The target was a TNase-like domain-containing protein from Thalassospira, possibly a single domain of it, and the starting design was a 90-residue minibinder. Structures and binding outcomes alike came from prediction, and nothing was measured.

Target: MRKKSAKSALGRNPMTAKSYLSTTFAIAIAFWPLGVAAKYEIAVIDGDTVIANGMKIRLLEIDAPEIFHPTCNAERNLGNRAKIKLQGLLHQRQNIQFIFAKGKDRYNRFLAHMIIDGKDVGAILLKEGFALPWYPGSAAWKQRKKTWCQPG

Starting design: DDDNIEVLDELRIKVEYKNGDGDDVTLQIKIVLFRDGDDIYLRIIIFLIVDDGKDISPVMWIMLYNLNKPEEAEKARKTVETIEDTLDKI

The two are predicted to dock like this:
Amino acid sequence: MRKKSAKSALGRNPMTAKSYLSTTFAIAIAFWPLGVAAKYEIAVIDGDTVIANGMKIRLLEIDAPEIFHPTCNAERNLGNRAKIKLQGLLHQRQNIQFIFAKGKDRYNRFLAHMIIDGKDVGAILLKEGFALPWYPGSAAWKQRKKTWCQPG
Amino acid sequence: DDDNIEVLDELRIKVEYKNGDGDDVTLQIKIVLFRDGDDIYLRIIIFLIVDDGKDISPVMWIMLYNLNKPEEAEKARKTVETIEDTLDKI
């Protein structure tokens, strides 16, 4: 049984578990200068990319319109709205879960589904028109760009 | 600007064990107590890595509780109790 090391790792010396919630021997200096996103350790980069717990994470199975290198103004505008939507989904939530795929992509990002209060964020963004299903290859990429840049 | 965040306490736990299926498991838990303005928060990050010899299946949970709100403080207490119970069983 491994309980001895786990109790030691929790700081369960002769002191009770209640004591580590109310007092401890050390106070760490805050290094999170960011606002609401810093409370969760999550920063939204765009509609399909976040930084969470120091990890850059690409949301699986969706593609959001580009903000930084858009094909057209309509794409950039929808991309900004997708980012704001994702930020709004994070606001005042208590439970956020990431389910990671194996490995990283070619841009050195982790790949994951993001679940907020039991709901897949990717599914929400797809349903509400802020993202499209991601498929590999240049033809699929061009089709997504065409969809975002077509008039009305 | 809302950069009034002050870390009051931090606990980090790393446990490595084998589960009932024989998989290698790494459990990392970070618990941070911090103040932001007039409010006290508890943030819990749980990072679980399961290696079954073929695939690595990571999961991460991020939970944030405003301890000035009684209902959130109670949820925080229950979450910490669940973590303690889990660690005792490992």

The binder's fourth strand ran antiparallel to a target strand, with P58, M60, I62 and L64 making backbone hydrogen bonds to target F100, F98, I96 and Q94, respectively. Their side chains covered a largely hydrophobic patch that included target Y40, I42, M55, F98 and F100. Alongside, the second and third strands supplied salt bridges, from binder K30 and R43 to target E41 and from binder D36 to target K39. Each round was built on the parent, the best design up to that point.

## Round 1

The substitutions were L11->F, I62->T, E84->I and I90->F. Only I62, in the fourth strand, had engaged the target, resting against Y40 and I42 and pairing with the backbone of I96. The set was predicted to be very harmful to binding and was dropped. No reliable bound arrangement emerged. A smaller, polar threonine may have covered the hydrophobic patch poorly, though the other substitutions could have disturbed the fold.

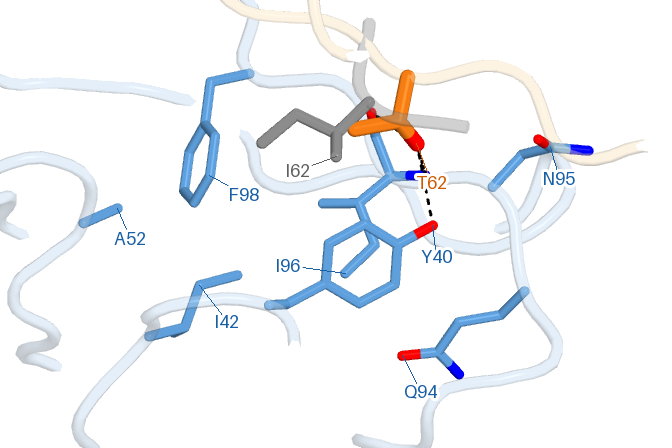
I62->T near target Y40, I42, I96 and F98, with the old side chain gray, the new one orange and target residues blue. Dashes in these pictures mark polar contacts in a single prediction; the text goes by what most predictions agree on, which may be fewer bonds.

## Round 2

D21->N changed a loop residue with no regular target contact, and P58->Y replaced the fourth-strand proline lying against target F100. Introducing the pair increased predicted affinity, and this variant became the parent. Y58 kept both the backbone bond and the side-chain contact with F100, N21 stayed off the interface, and in the adjusted pose binder E72 hydrogen-bonded to target Q94. Tyrosine probably suited a strand better than proline, which lacks a backbone NH, although neither substitution was tested alone.

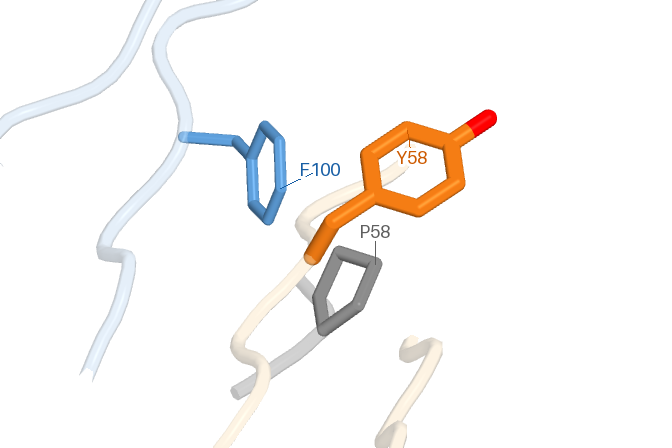
P58->Y beside target F100.

## Round 3

D9->S removed a charge from the first strand, at a position with no lasting hold on the target. The variant was predicted to perform on par with the parent, which was retained. S9 also stayed clear of the interface. As the binder resettled, its R43 gained a hydrogen bond to the target A38 backbone and its D55 stopped packing against target K102, with no evident net effect.

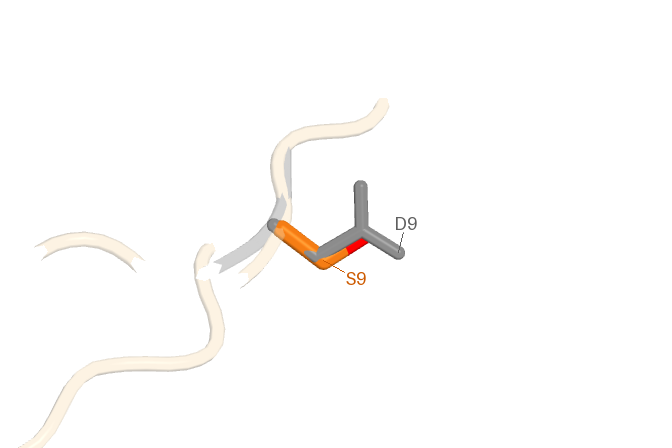
D9->S, with the old binder overlaid on the new pose and no target residue close enough to draw.

## Round 4

L8->F in the first strand was combined with D85->Q in the helix, where neither original residue consistently touched the target. Following these substitutions, the target was expected to be bound about as well as by the parent, so they were not kept. The pose moved, but neither new side chain found a partner, which probably explained the indifference.

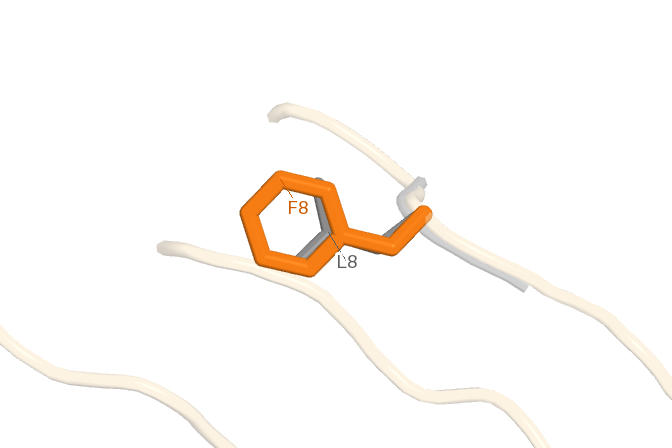
L8->F, with the old binder overlaid on the new pose and no target residue within drawing range.

## Round 5

R43->N replaced the third-strand arginine that lay against target E41 and formed a salt bridge with it. Given this substitution, the binder was predicted to bind worse, and the parent stood. The pose changed, and N43 only grazed target K39, Y40 and E41. Asparagine is short and neutral, so the likely cause was the loss of both the reach and the charge that had matched E41.

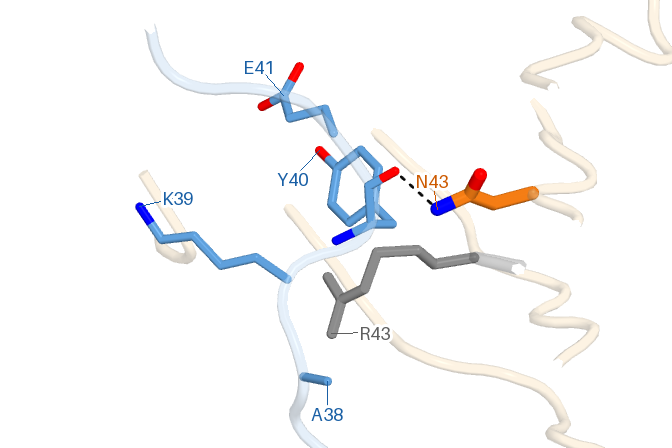
R43->N facing target A38, K39, Y40 and E41.

## Round 6

This round combined Y58->F, I62->E, E72->F and R77->E. Y58 had engaged target F100, and I62 had touched I42 while pairing with I96. In the helix, E72 had hydrogen-bonded to target Q94, whereas R77 had no regular partner. With these swapped in, the binder ended up far weaker in the prediction and was discarded. It could not be placed on the target with confidence. Burying glutamate against the hydrophobic patch was a plausible cause, echoing the threonine of round 1, but the effect of position 62 was not isolated.

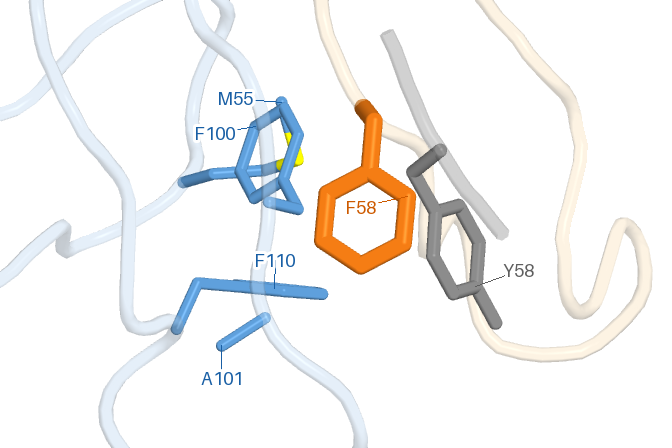
Y58->F near target M55, F100, A101 and F110, with the variant overlaid on the earlier design's pose.

## Round 7

D88->A trimmed a helix residue that had no persistent target contact. For predicted binding it was inconsequential, and the parent was unchanged. A88 found no partner either. The hydrogen bond from binder R43 to the target A38 backbone reappeared as the pose adjusted, again without an apparent benefit.

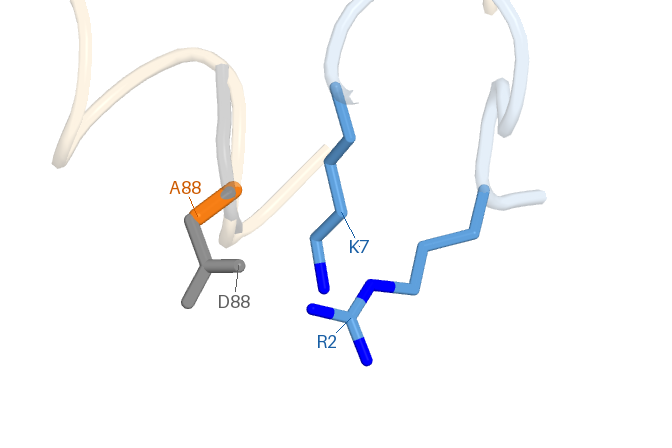
D88->A near target R2 and K7, with the old binder overlaid on the new pose.

## Round 8

I45->V shortened a third-strand residue that touched target E41 and N53. It came with R77->P, E81->Y and L87->F, all at helix positions outside the interface. Introducing them sharply decreased predicted affinity, and none was carried forward. In the altered pose V45 kept N53 but lost E41, and binder F47 gained contact with target F100. Y81 reached target K7 and the G11 backbone, P77 brushed target Y20, and F87 stayed free. Proline may have disrupted the helix, and valine may have thinned the interface, but the effects could not be separated.

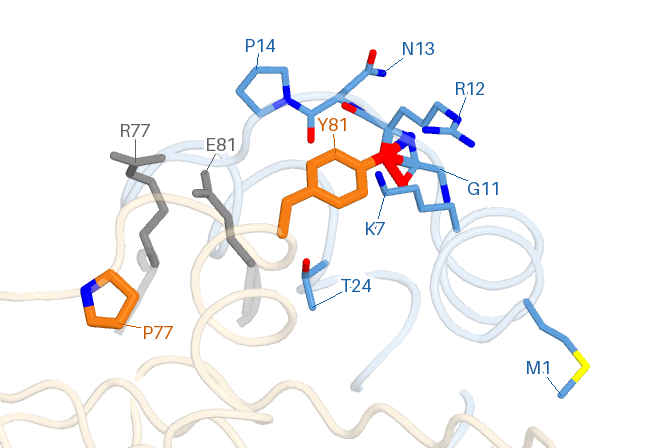
E81->Y and R77->P near target residues including K7, G11, R12, P14 and T24.

## Round 9

Y58->R exchanged the tyrosine that rested on target F100 and paired with its backbone. The variant was predicted to outperform the parent and took its place. R58 preserved both interactions and also reached target F110. The binder repositioned, with its F47 meeting target F100 and its R43 bonding to the A38 backbone. Arginine's long side chain can lie across aromatic rings and offer them a favorable positive charge, which may explain why it suited this pair of phenylalanines.

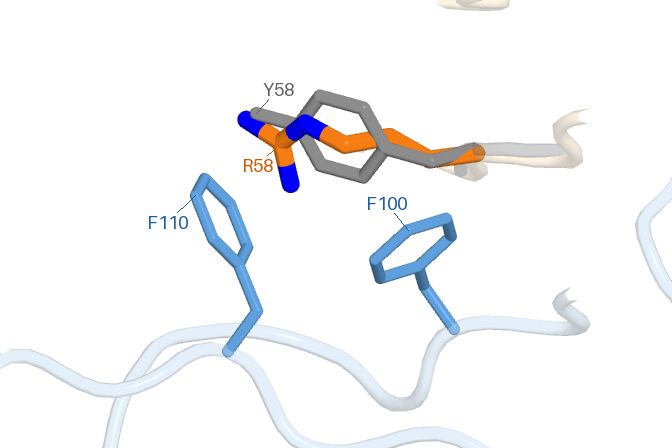
Y58->R beside target F100 and F110, with the old binder overlaid on the new pose.

## Round 10

L27->I altered a second-strand residue that did not normally meet the target. Afterwards, the target was expected to be bound much as before, and the parent stayed. Despite some movement of the binder, I27 remained off the interface, where a swap between similar hydrophobic residues presumably mattered little.

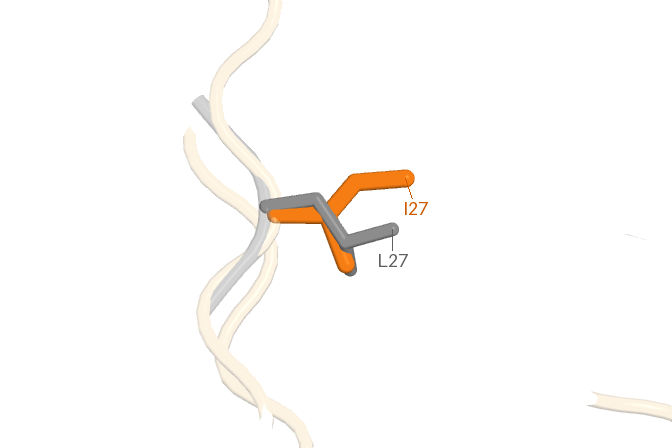
L27->I, with the old binder overlaid on the new pose and no target residue near enough to show.

## Round 11

Q28->K in the second strand was paired with I90->L at the C-terminus, both positions lacking a stable target contact. Given these, the binder was predicted to bind no differently, and they were set aside. Neither new residue engaged the target. In the new pose, binder L11 met target Y20 and L21, binder V15 met target A6, and binder Y41 lost its hydrogen bond to target K39. These changes either cancelled out or counted for little.

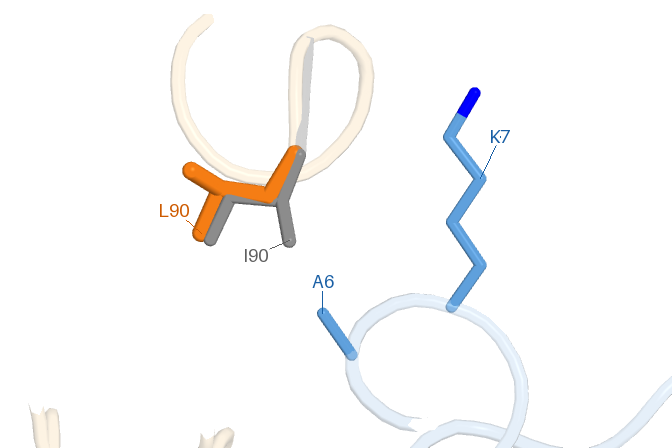
I90->L near target A6 and K7, with the old binder overlaid on the new pose.

## Round 12

R58->F and V59->L changed neighbors in the fourth strand, where R58 had spanned target F100 and F110 and V59 had touched Q97. The swap yielded a much weaker predicted binder and was rejected. F58 kept the arginine's contacts and added target M55, while L59 moved to target I99. With the pose displaced, binder F47 traded target F100 for N53, and binder M60 lost target A52 and N53. The lost charge or the bulkier residue at 59 may have unsettled the packing, though the contacts did not fully explain so large a drop.

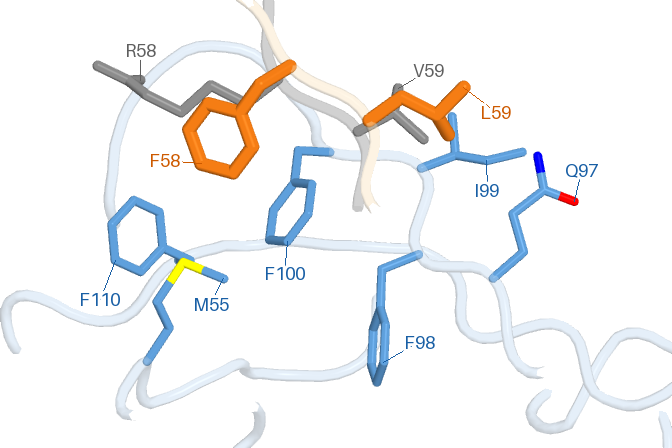
R58->F and V59->L near target M55, Q97, I99, F100 and F110, with the old binder overlaid on the new pose.

## Round 13

The substitutions were K14->F, N19->I, L27->Q and V59->Y. The first three lay in strand positions off the interface, while V59 had rested against target Q97. Together they were harmful to predicted binding, and the parent was kept. Y59 switched to target I99, the other new residues stayed unengaged, and binder R58 lost target F110 as the pose moved. As in round 12, a larger residue at 59 may have nudged the paired strand, although a polar glutamine at 27 could also have weakened the fold.

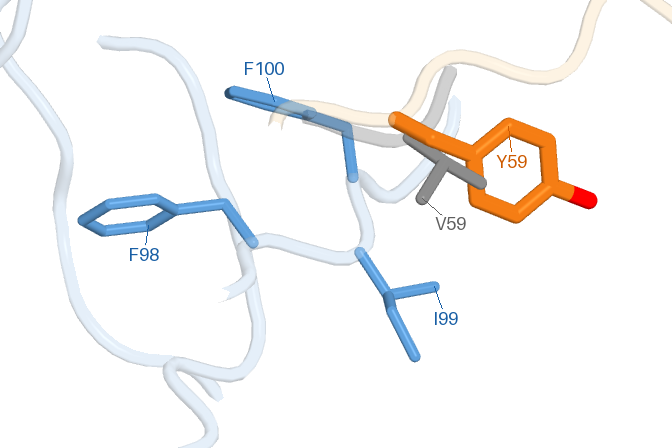
V59->Y near target F98, I99 and F100, with the old binder overlaid on the new pose.

## Round 14

K75->A removed a helix lysine that hydrogen-bonded to target Q94. Introducing it left predicted affinity essentially unchanged, so the lysine stayed. A75 had no regular contact, and the resettled binder also lost the bond from its Y41 to target K39. Both hydrogen bonds appeared dispensable, perhaps because water could replace them.

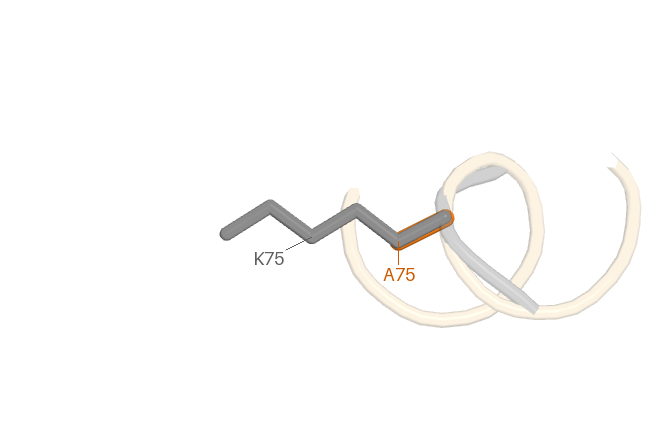
K75->A, with the old binder overlaid on the new pose and no target residue close enough to show.

## Round 15

This round combined I5->M, D55->G, M63->F and E72->Q. First-strand I5 had touched target A38 and K39, and loop residue D55 had formed a salt bridge with K102. Fourth-strand M63 had skimmed Q94 and N95, and helix residue E72 had hydrogen-bonded to Q94. The variant was predicted to perform better than the parent and was adopted.

F63 now lay against target N95, while M5 only brushed A38, G55 made no contact, and Q72 touched Q94 without the hydrogen bond. The pose moved, and the bond from binder Y41 to target K39 disappeared. Firmer packing by F63 or a more relaxed glycine loop may have outweighed the losses, but no single substitution could be credited.

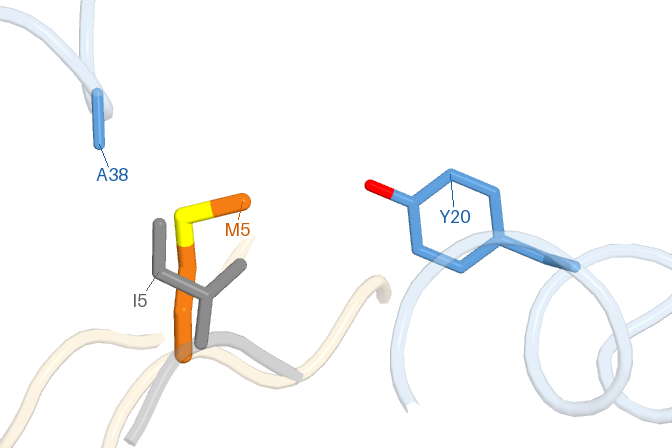
I5->M near target Y20 and A38, with the old binder overlaid on the new pose.

## Final design

The round 15 variant was the best overall, with a confidently modelled interface and far better predicted binding than the start. It carried I5->M, D21->N, D55->G, P58->R (by way of tyrosine), M63->F and E72->Q.

Final sequence: DDDNMEVLDELRIKVEYKNGNGDDVTLQIKIVLFRDGDDIYLRIIIFLIVDDGKGISRVMWIFLYNLNKPEQAEKARKTVETIEDTLDKI

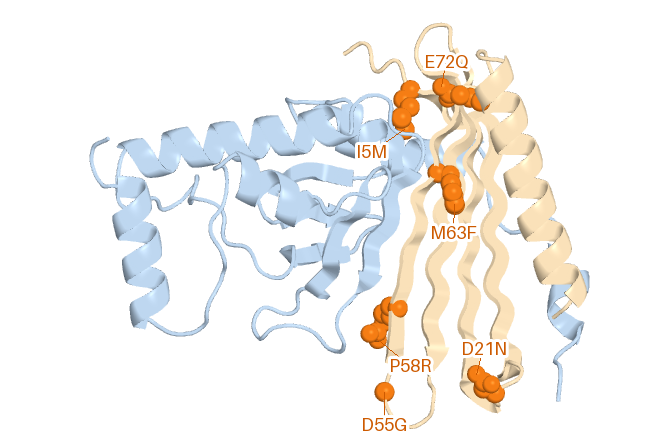
The final complex, with the target pale blue, the binder pale orange and side chains that differ from the start as orange spheres.

## What the predictions favored

The predictions favored a binder strand paired with target residues 94 to 100 through positions 58, 60, 62 and 64. Arginine was preferred at 58, across target F100 and F110. Hydrophobic M60, I62 and L64, helped by I45 and F47, covered the adjacent surface. Binder K30 and R43 complemented target E41, and D36 complemented K39, though only the long, positive side chain at 43 was tested. The salt bridge to target K102 and the side-chain hydrogen bonds to Q94 appeared optional.

The clearest thing to avoid was a short, neutral residue at 43. Variants with a polar or charged residue at 62, phenylalanine at 58, a residue larger than valine at 59, or proline in the helix also fared worse in prediction, always in company with other substitutions. Changes confined to positions off the interface made little predicted difference.